# A nanobody interface with the chaperone modulatory protein CbpM

The target was the chaperone modulatory protein CbpM from Gammaproteobacteria.

Target sequence: MATHAEIMICTDELCQRISVTVTDMREIVAHGIIEPVNADPDDWQFTPETATLAARAVRLHRDLQIDWPGVALALELLDELQQLKRENRRLLRRLERFG

Starting nanobody, numbered sequentially along the chain: QVQLVESGGGLVQAGGSLRLSCAVSGRTDDTTAYGWFRQAPGKEREFVAGIIVSSGTTYVADSAKGRFTISRDNAKNSVYLQMDSLKPEDTALYYCAARFGNPDFPLRKESRYKYWGQGTQVTVSS

Co-folded model of the target and the binder:
């Protein structure tokens, strides 16, 4: 449950925004790509940030023609890559102070 | 590197309350979420509750909903788990964990947490 007064997005609204069926949305959640704030599948609520992640997942699914487990892996790998890039930039800044 | 030290565990009678604390130190500016997990003897470790640093949004497992509350005190670099209406099935070793990366990925996925405390034992007697 969200602890801040945020605007929540229900399943039907999210499905409409990202152009997927409810069946697709359930698969996206089941494969761990996104997580609703609450557990009841008849009353899932999503944050706007989660909706953005779902849209990205749908674009990967369509653009790469990969199934939902593949999308989950791709998103995980892309997130790790971004973390490594951030650390690399941090290390380079430290070296620049000596150069 | 992030260090996590849990405290506040102990023996409590069913129906009682405990407040677990997790002291966080080290390089915390990359941490995007914290979670509490627990492991009962002979069982796999399971998610209990999580909190996103930036928004304060919390997630609580169904088994703990309405009874447990996760919170964070930014000034003290501490994460808390308030446990009310405790049951014998809540008996477990409770771990605090920290994760990096996009906080909007599901908080219950244990594999995303890079740093873990050593755990604090909670025992609930009937």
């Amino acid at each position: 449950m969200a602890t801040h007064a945020e605007i929540m997005i229900c399943t039907d609204e999210l499905c409409q925004r990202i152009s997927v069926t409810v069946t697709d949305m359930r698969e996206i959640v089941a494969h761990g790509i996104i997580e609703p704030v609450n557990a009841d599948p008849d009353d899932w609520q999503f944050t706007p940030e989660t909706a953005t992640l779902a849209a990205r997942a749908v674009r990967l699914h369509r653009d790469l023609q990969i199934d939902w487990p593949g999308v989950a892996l791709a998103l995980e790998l892309l997130d790790e890559l971004q973390q490594l890039k951030r650390e690399n930039r941090r290390l380079l800044r430290r070296l620049e102070r000596f150069g | 590197q992030v260090q996590l030290v849990e405290s506040g565990g102990g023996l409590v009678q069913a129906g009682g309350s405990l407040r677990l604390s997790c002291a966080v130190s080290g390089r915390t500016d990359d941490t995007t979420a914290y979670g509490w997990f627990r492991q009962a003897p002979g069982k796999e470790r399971e998610f209990v509750a999580g909190i996103i640093v930036s928004s304060g949004t919390t997630y609580v497992a169904d088994s703990a909903k309405g009874r447990f509350t996760i919170s964070r005190d930014n000034a003290k670099n501490s994460v808390y788990l308030q446990m009310d209406s405790l049951k014998p099935e809540d008996t477990a070793l409770y771990y605090c964990a920290a994760r990096f990366g996009n906080p909007d990925f599901p908080l219950r996925k244990e594999s995303r947490y890079k740093y873990w405390g050593q755990g604090t034992q909670v025992t609930v007697s009937s």

All structures and binding outcomes described here were computed, and none was measured.

## CDR3 and CDR2

The first step, K109H in the binder's CDR3, greatly reduced predicted binding. Lys109 had no consistent partner on the target, yet the histidine variant could not be placed reliably. Loss of positive charge may have mattered, but the starting contacts did not explain the result.

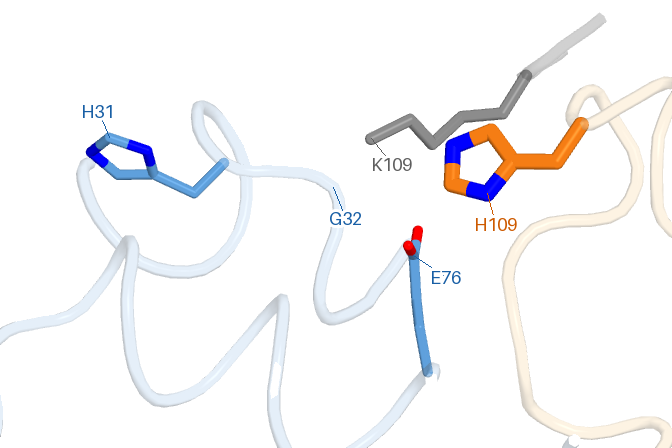
K109H beside target His31, Gly32 and Glu76, with the old side chain gray, the new one orange and target residues blue. Dashes in these pictures mark polar contacts in a single prediction; the discussion ignores those that don't recur across predictions.

With G56R in CDR2, predicted binding was essentially unchanged. Gly56 had only grazed target Thr3 and His4, and arginine found no lasting contact despite its reach. The starting design remained the current lead.

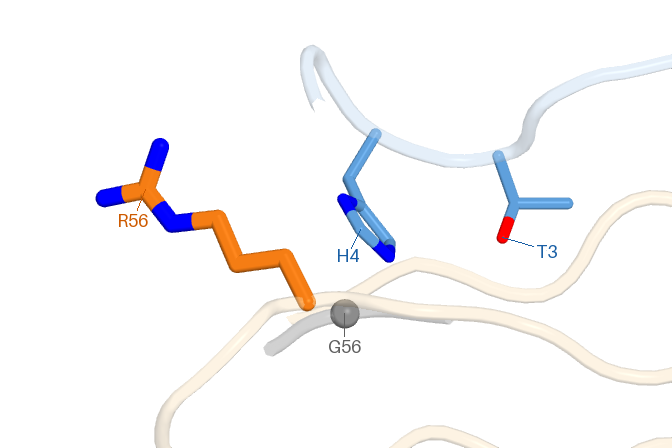
G56R with target Thr3 and His4.

Y59F+L107M was predicted to bind about as well as the current lead. In CDR2, Tyr59 had rested against target Glu35 and Val37, whereas phenylalanine retained only Val37. In CDR3, Met107 kept leucine's backbone hydrogen bond to target Glu35, a kind of contact that need not depend on the side chain.

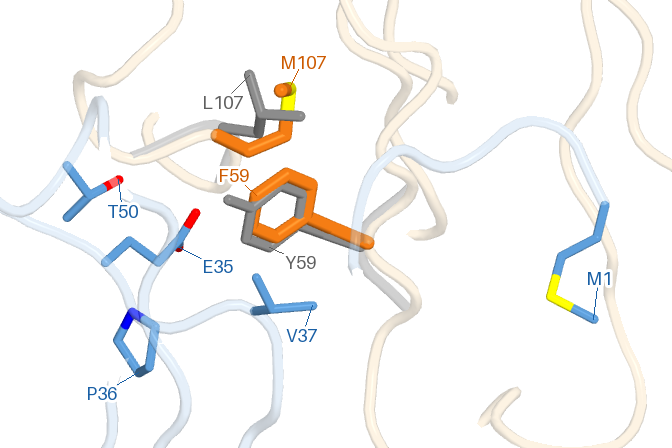
Y59F+L107M with target Met1, Glu35, Pro36, Val37 and Thr50.

G56A made no appreciable difference to predicted binding. Alanine formed no stable contact in place of glycine's faint approach to target Thr3 and His4. Since small and large replacements fared alike, this position probably contributed little.

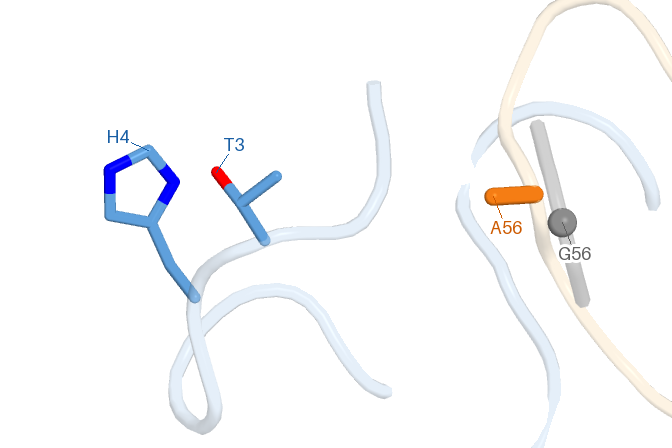
G56A near target Thr3 and His4.

## The CDR3 loop and its polar surroundings

G101I, in CDR3, was predicted to bind worse. Gly101 had lightly brushed target Asp79 and Gln83, and with isoleucine the binding orientation became uncertain. A branched side chain may have crowded this polar surface or restricted a backbone shape available to glycine.

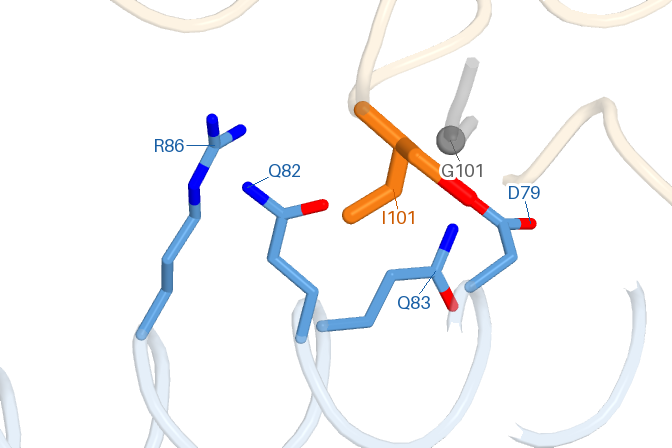
G101I with target Asp79, Gln82, Gln83 and Arg86.

After P106L, predicted binding was weaker. Pro106 had nestled against target Gly32, Ile34 and Glu35, but the leucine variant gave no dependable complex. Its larger hydrophobic side chain may have fitted poorly so close to the target loop.

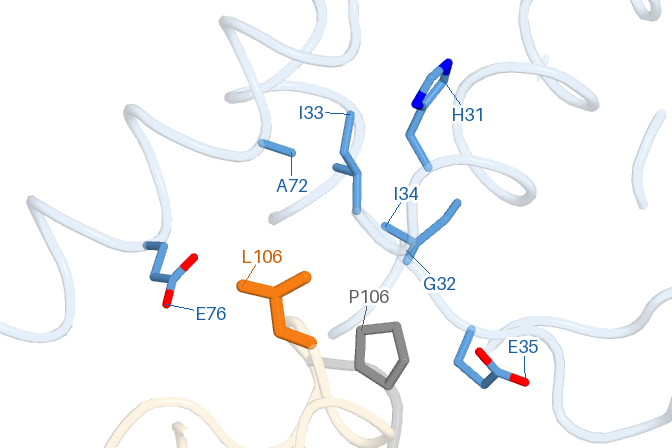
P106L beside target His31 to Glu35, Ala72 and Glu76.

R27Y+R108K was inferior by the score. Arg27 in CDR1 had lain against target Arg90 despite their like charges, while Arg108 in CDR3 had packed against target Glu35 and formed a salt bridge with it. The variant's placement was unreliable. Lysine preserves charge but lacks arginine's flat hydrogen-bonding group, although either change could have caused the decline.

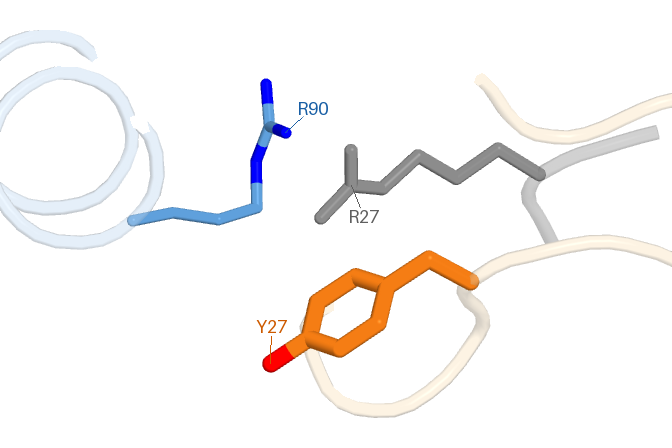
R27Y next to target Arg90.

The single change R108V was predicted to bind far worse. Short and uncharged, valine could not reproduce the salt bridge to target Glu35, and no convincing binding mode emerged. This suggested that Arg108 helped anchor CDR3.

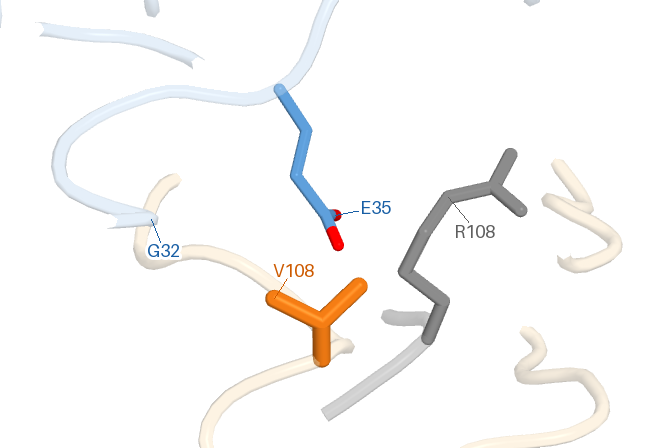
R108V with target Gly32 and Glu35.

D30N+T57D made predicted binding much weaker. Asp30 in CDR1 had formed a salt bridge with target Arg90, though near the like-charged Glu87, and Thr57 in CDR2 had hydrogen-bonded to target Glu6. The variant had no well-defined placement. Neutralizing Asp30 and putting an acid near Glu6 were both plausible causes, and this step could not separate them.

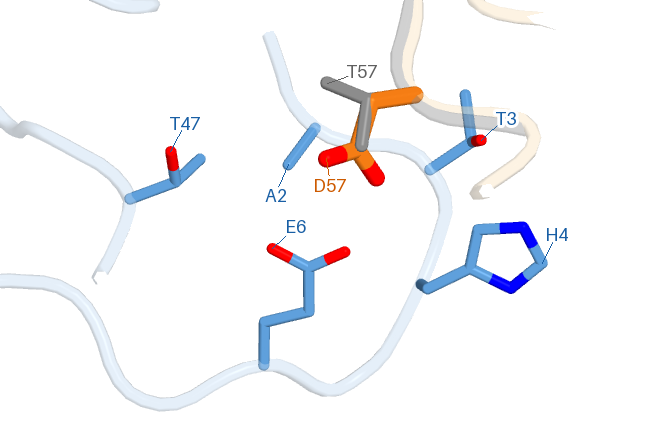
T57D, with the variant overlaid on the earlier design's pose, near target Ala2, Thr3, His4, Glu6 and Thr47.

## CDR3 against the target helices, and CDR1

D104Y improved predicted binding and replaced the starting design as the current lead. Both aspartate and tyrosine packed against target Glu49. Tyrosine probably suited the site because it offered a broader surface without setting one negative charge beside another.

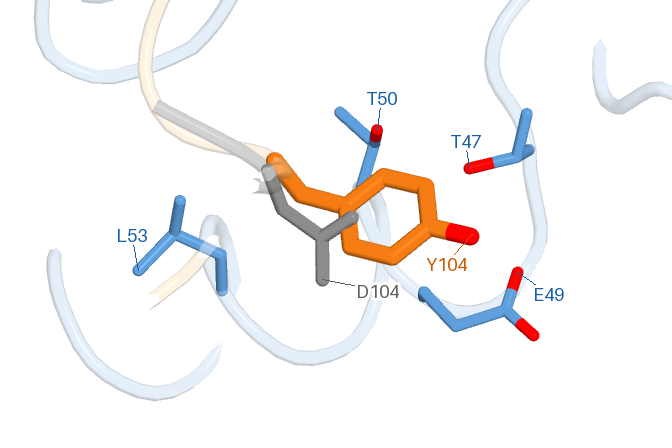
D104Y with target Thr47, Glu49, Thr50 and Leu53.

Added to that design, F100R+F105L was superior by the score, and both changes were carried forward. Phe100 had leaned on target Gln83, whereas Arg100 formed a salt bridge with target Glu87. Leu105 kept phenylalanine's contacts with target Leu53 and Asp79 but lost Leu75. The gain could have come from the charge pair, the smaller hydrophobic side chain or both.

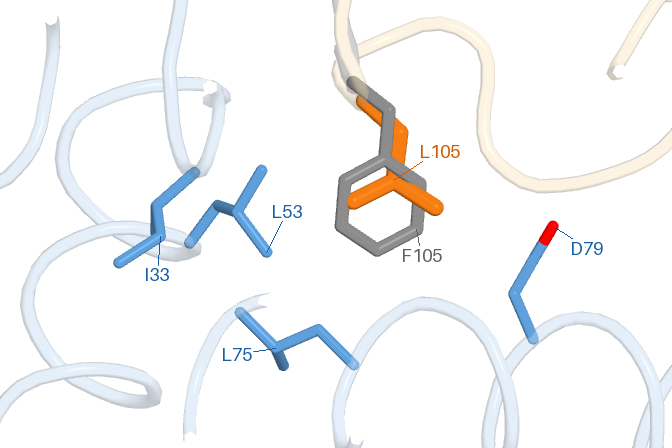
F105L among target Ile33, Leu53, Leu75 and Asp79.

R112K left predicted binding roughly unchanged and was not retained. In the current lead, Arg112 only skimmed target Glu76, while its lysine replacement made a salt bridge with target Asp79. Elsewhere, binder Tyr104 gained contact with target Thr47, and binder Leu107 lost its backbone hydrogen bond to target Glu35. These effects may have cancelled.

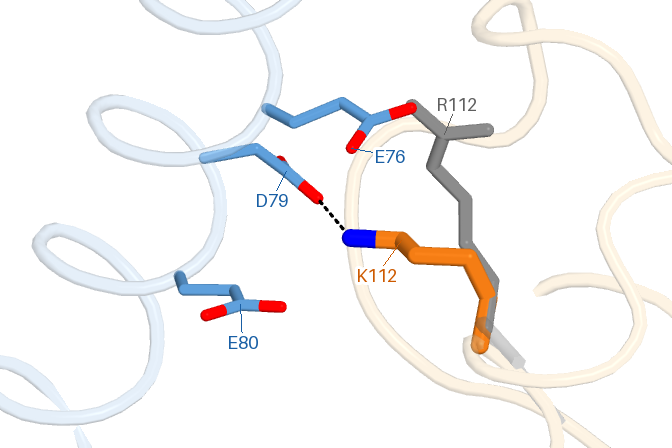
R112K with target Glu76, Asp79 and Glu80.

T31I in CDR1 was comparable by the score, so the current lead stood. Neither threonine nor isoleucine engaged the target consistently. Binder Arg27 gained a salt bridge to target Glu87, and binder Ser55 a backbone hydrogen bond to target His4, without evident benefit.

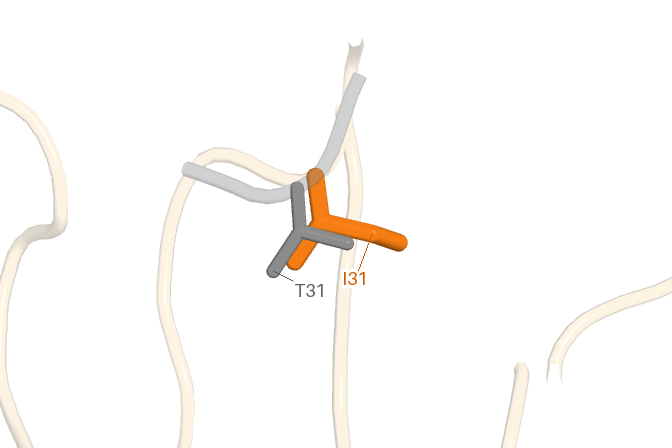
T31I, with no target residue near enough to be drawn.

## The centre of CDR3

With P106T, predicted binding was stronger, and the variant became the current lead. Proline had lain along target Gly32 to Glu35. Threonine packed against target Ile33 and Glu76, forming a backbone-to-backbone hydrogen bond with the former and a hydrogen bond with the latter. Unlike proline, it has a backbone NH and a hydroxyl to offer. Leucine had also supplied an NH, so threonine's compact, polar side chain probably mattered as well.

Its neighbours adjusted too. Binder Asn102 gained packing with target Leu53, and binder Leu105 with target Leu75 and Glu76, while the backbone bond from binder Leu107 to target Glu35 disappeared.

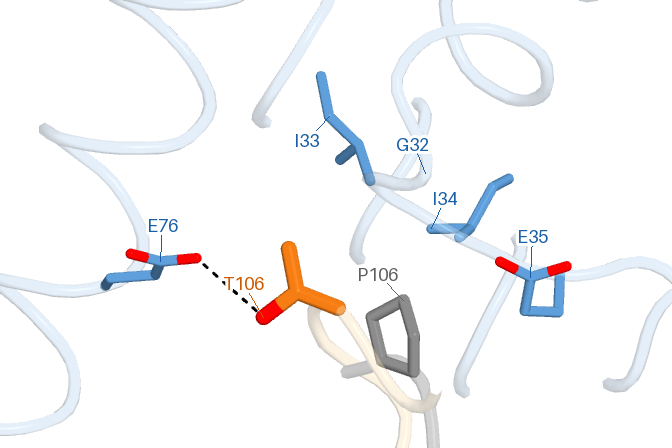
P106T with target Gly32, Ile33, Ile34, Glu35 and Glu76.

G101D+L105M sharply reduced predicted binding and was not kept. Where glycine had made only glancing contact, Asp101 pressed against target Gln83 and brought a negative charge close to target Asp79. Met105 preserved packing with target Leu53, Leu75 and Glu76, but not Asp79. Binder Thr106 lost its hydrogen bonds, and binder Asn102 its contact with target Leu53.

New backbone bonds from binder Leu107 and Arg108 to target Glu35 did not compensate, nor did packing between binder Arg27 and target Arg90. Repulsion or lost flexibility at position 101 was a plausible cause, the latter consistent with G101I, but a contribution from methionine could not be excluded.

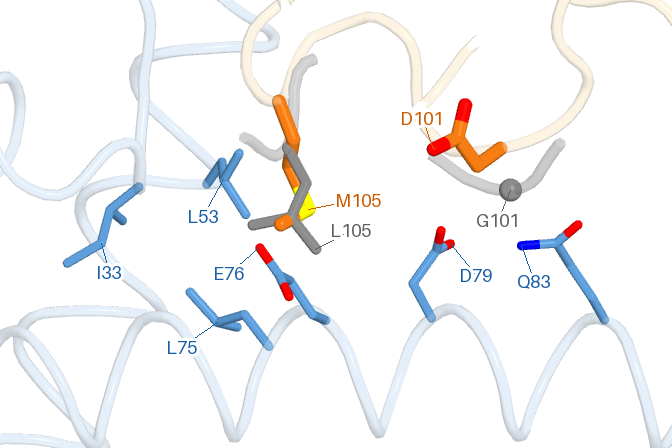
G101D+L105M with target Ile33, Leu53, Leu75, Glu76, Asp79 and Gln83.

Y104L was predicted to bind worse than the current lead. Tyrosine had spanned target Thr47 and Glu49, whereas leucine reached only Glu49. Binder Thr106 shifted its backbone bond from target Ile33 to Gly32 and gained packing there, and binder Asn102 lost contact with target Leu53. Because leucine is also neutral, tyrosine's value apparently went beyond removing a charge.

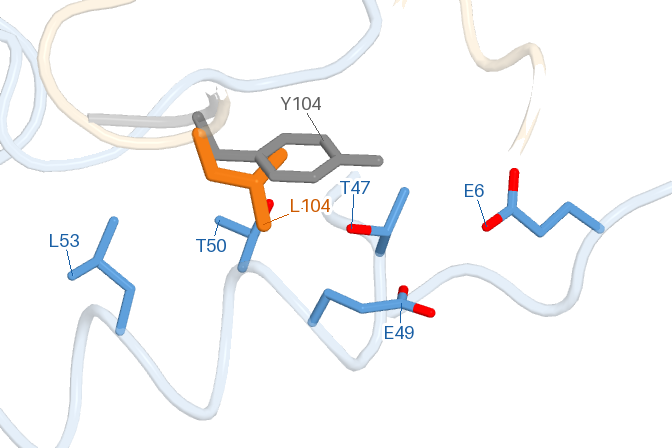
Y104L with target Glu6, Thr47, Glu49, Thr50 and Leu53.

## The interface as a whole

The best design carried F100R+D104Y+F105L+P106T, all in CDR3. It was predicted to bind far better than the start, with moderate confidence in the modelled interface.

Final sequence: QVQLVESGGGLVQAGGSLRLSCAVSGRTDDTTAYGWFRQAPGKEREFVAGIIVSSGTTYVADSAKGRFTISRDNAKNSVYLQMDSLKPEDTALYYCAARRGNPYLTLRKESRYKYWGQGTQVTVSS

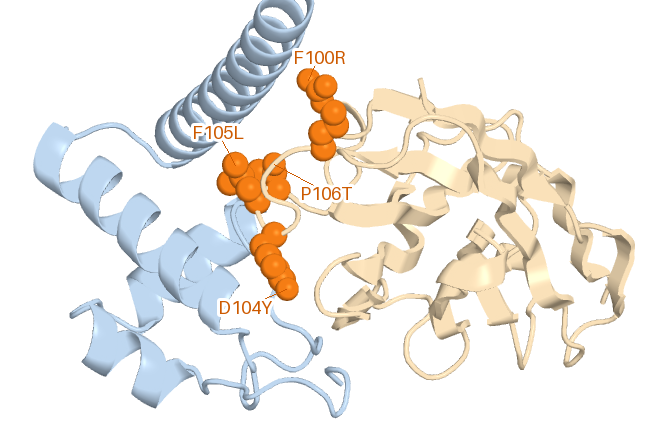
The final complex, with the target pale blue, the binder pale orange and side chains that differ from the start as orange spheres.

The predictions favored a CDR3 that joined the target loop around Ile33 and Glu35 to the helical surface bearing Glu49, Leu53, Leu75, Glu76 and Asp79. On the binder, this meant aromatic tyrosine at 104, a hydrophobic residue at 105, small hydrogen-bonding threonine at 106 and arginine at 108. Arg100 and Leu105 were supported only as a pair, and the Arg100 salt bridge was not among the final contacts.

Basic binder residues complemented the acidic helix, with Lys109 and Arg112 finally pairing with target Glu76 and Asp79, respectively. Outside CDR3, binder Tyr59 covered target Glu35 to Val37, and binder Asp30 paired with target Arg90. Binder positions 31, 56, 59, 107 and 112 tolerated the changes tried without benefiting.

The predictions disfavored histidine at 109, valine at 108 and leucine at 104 or 106, and favored keeping glycine at 101. More tentatively, since the evidence came from paired changes, they argued against adding acidic side chains near target Glu6 or Asp79.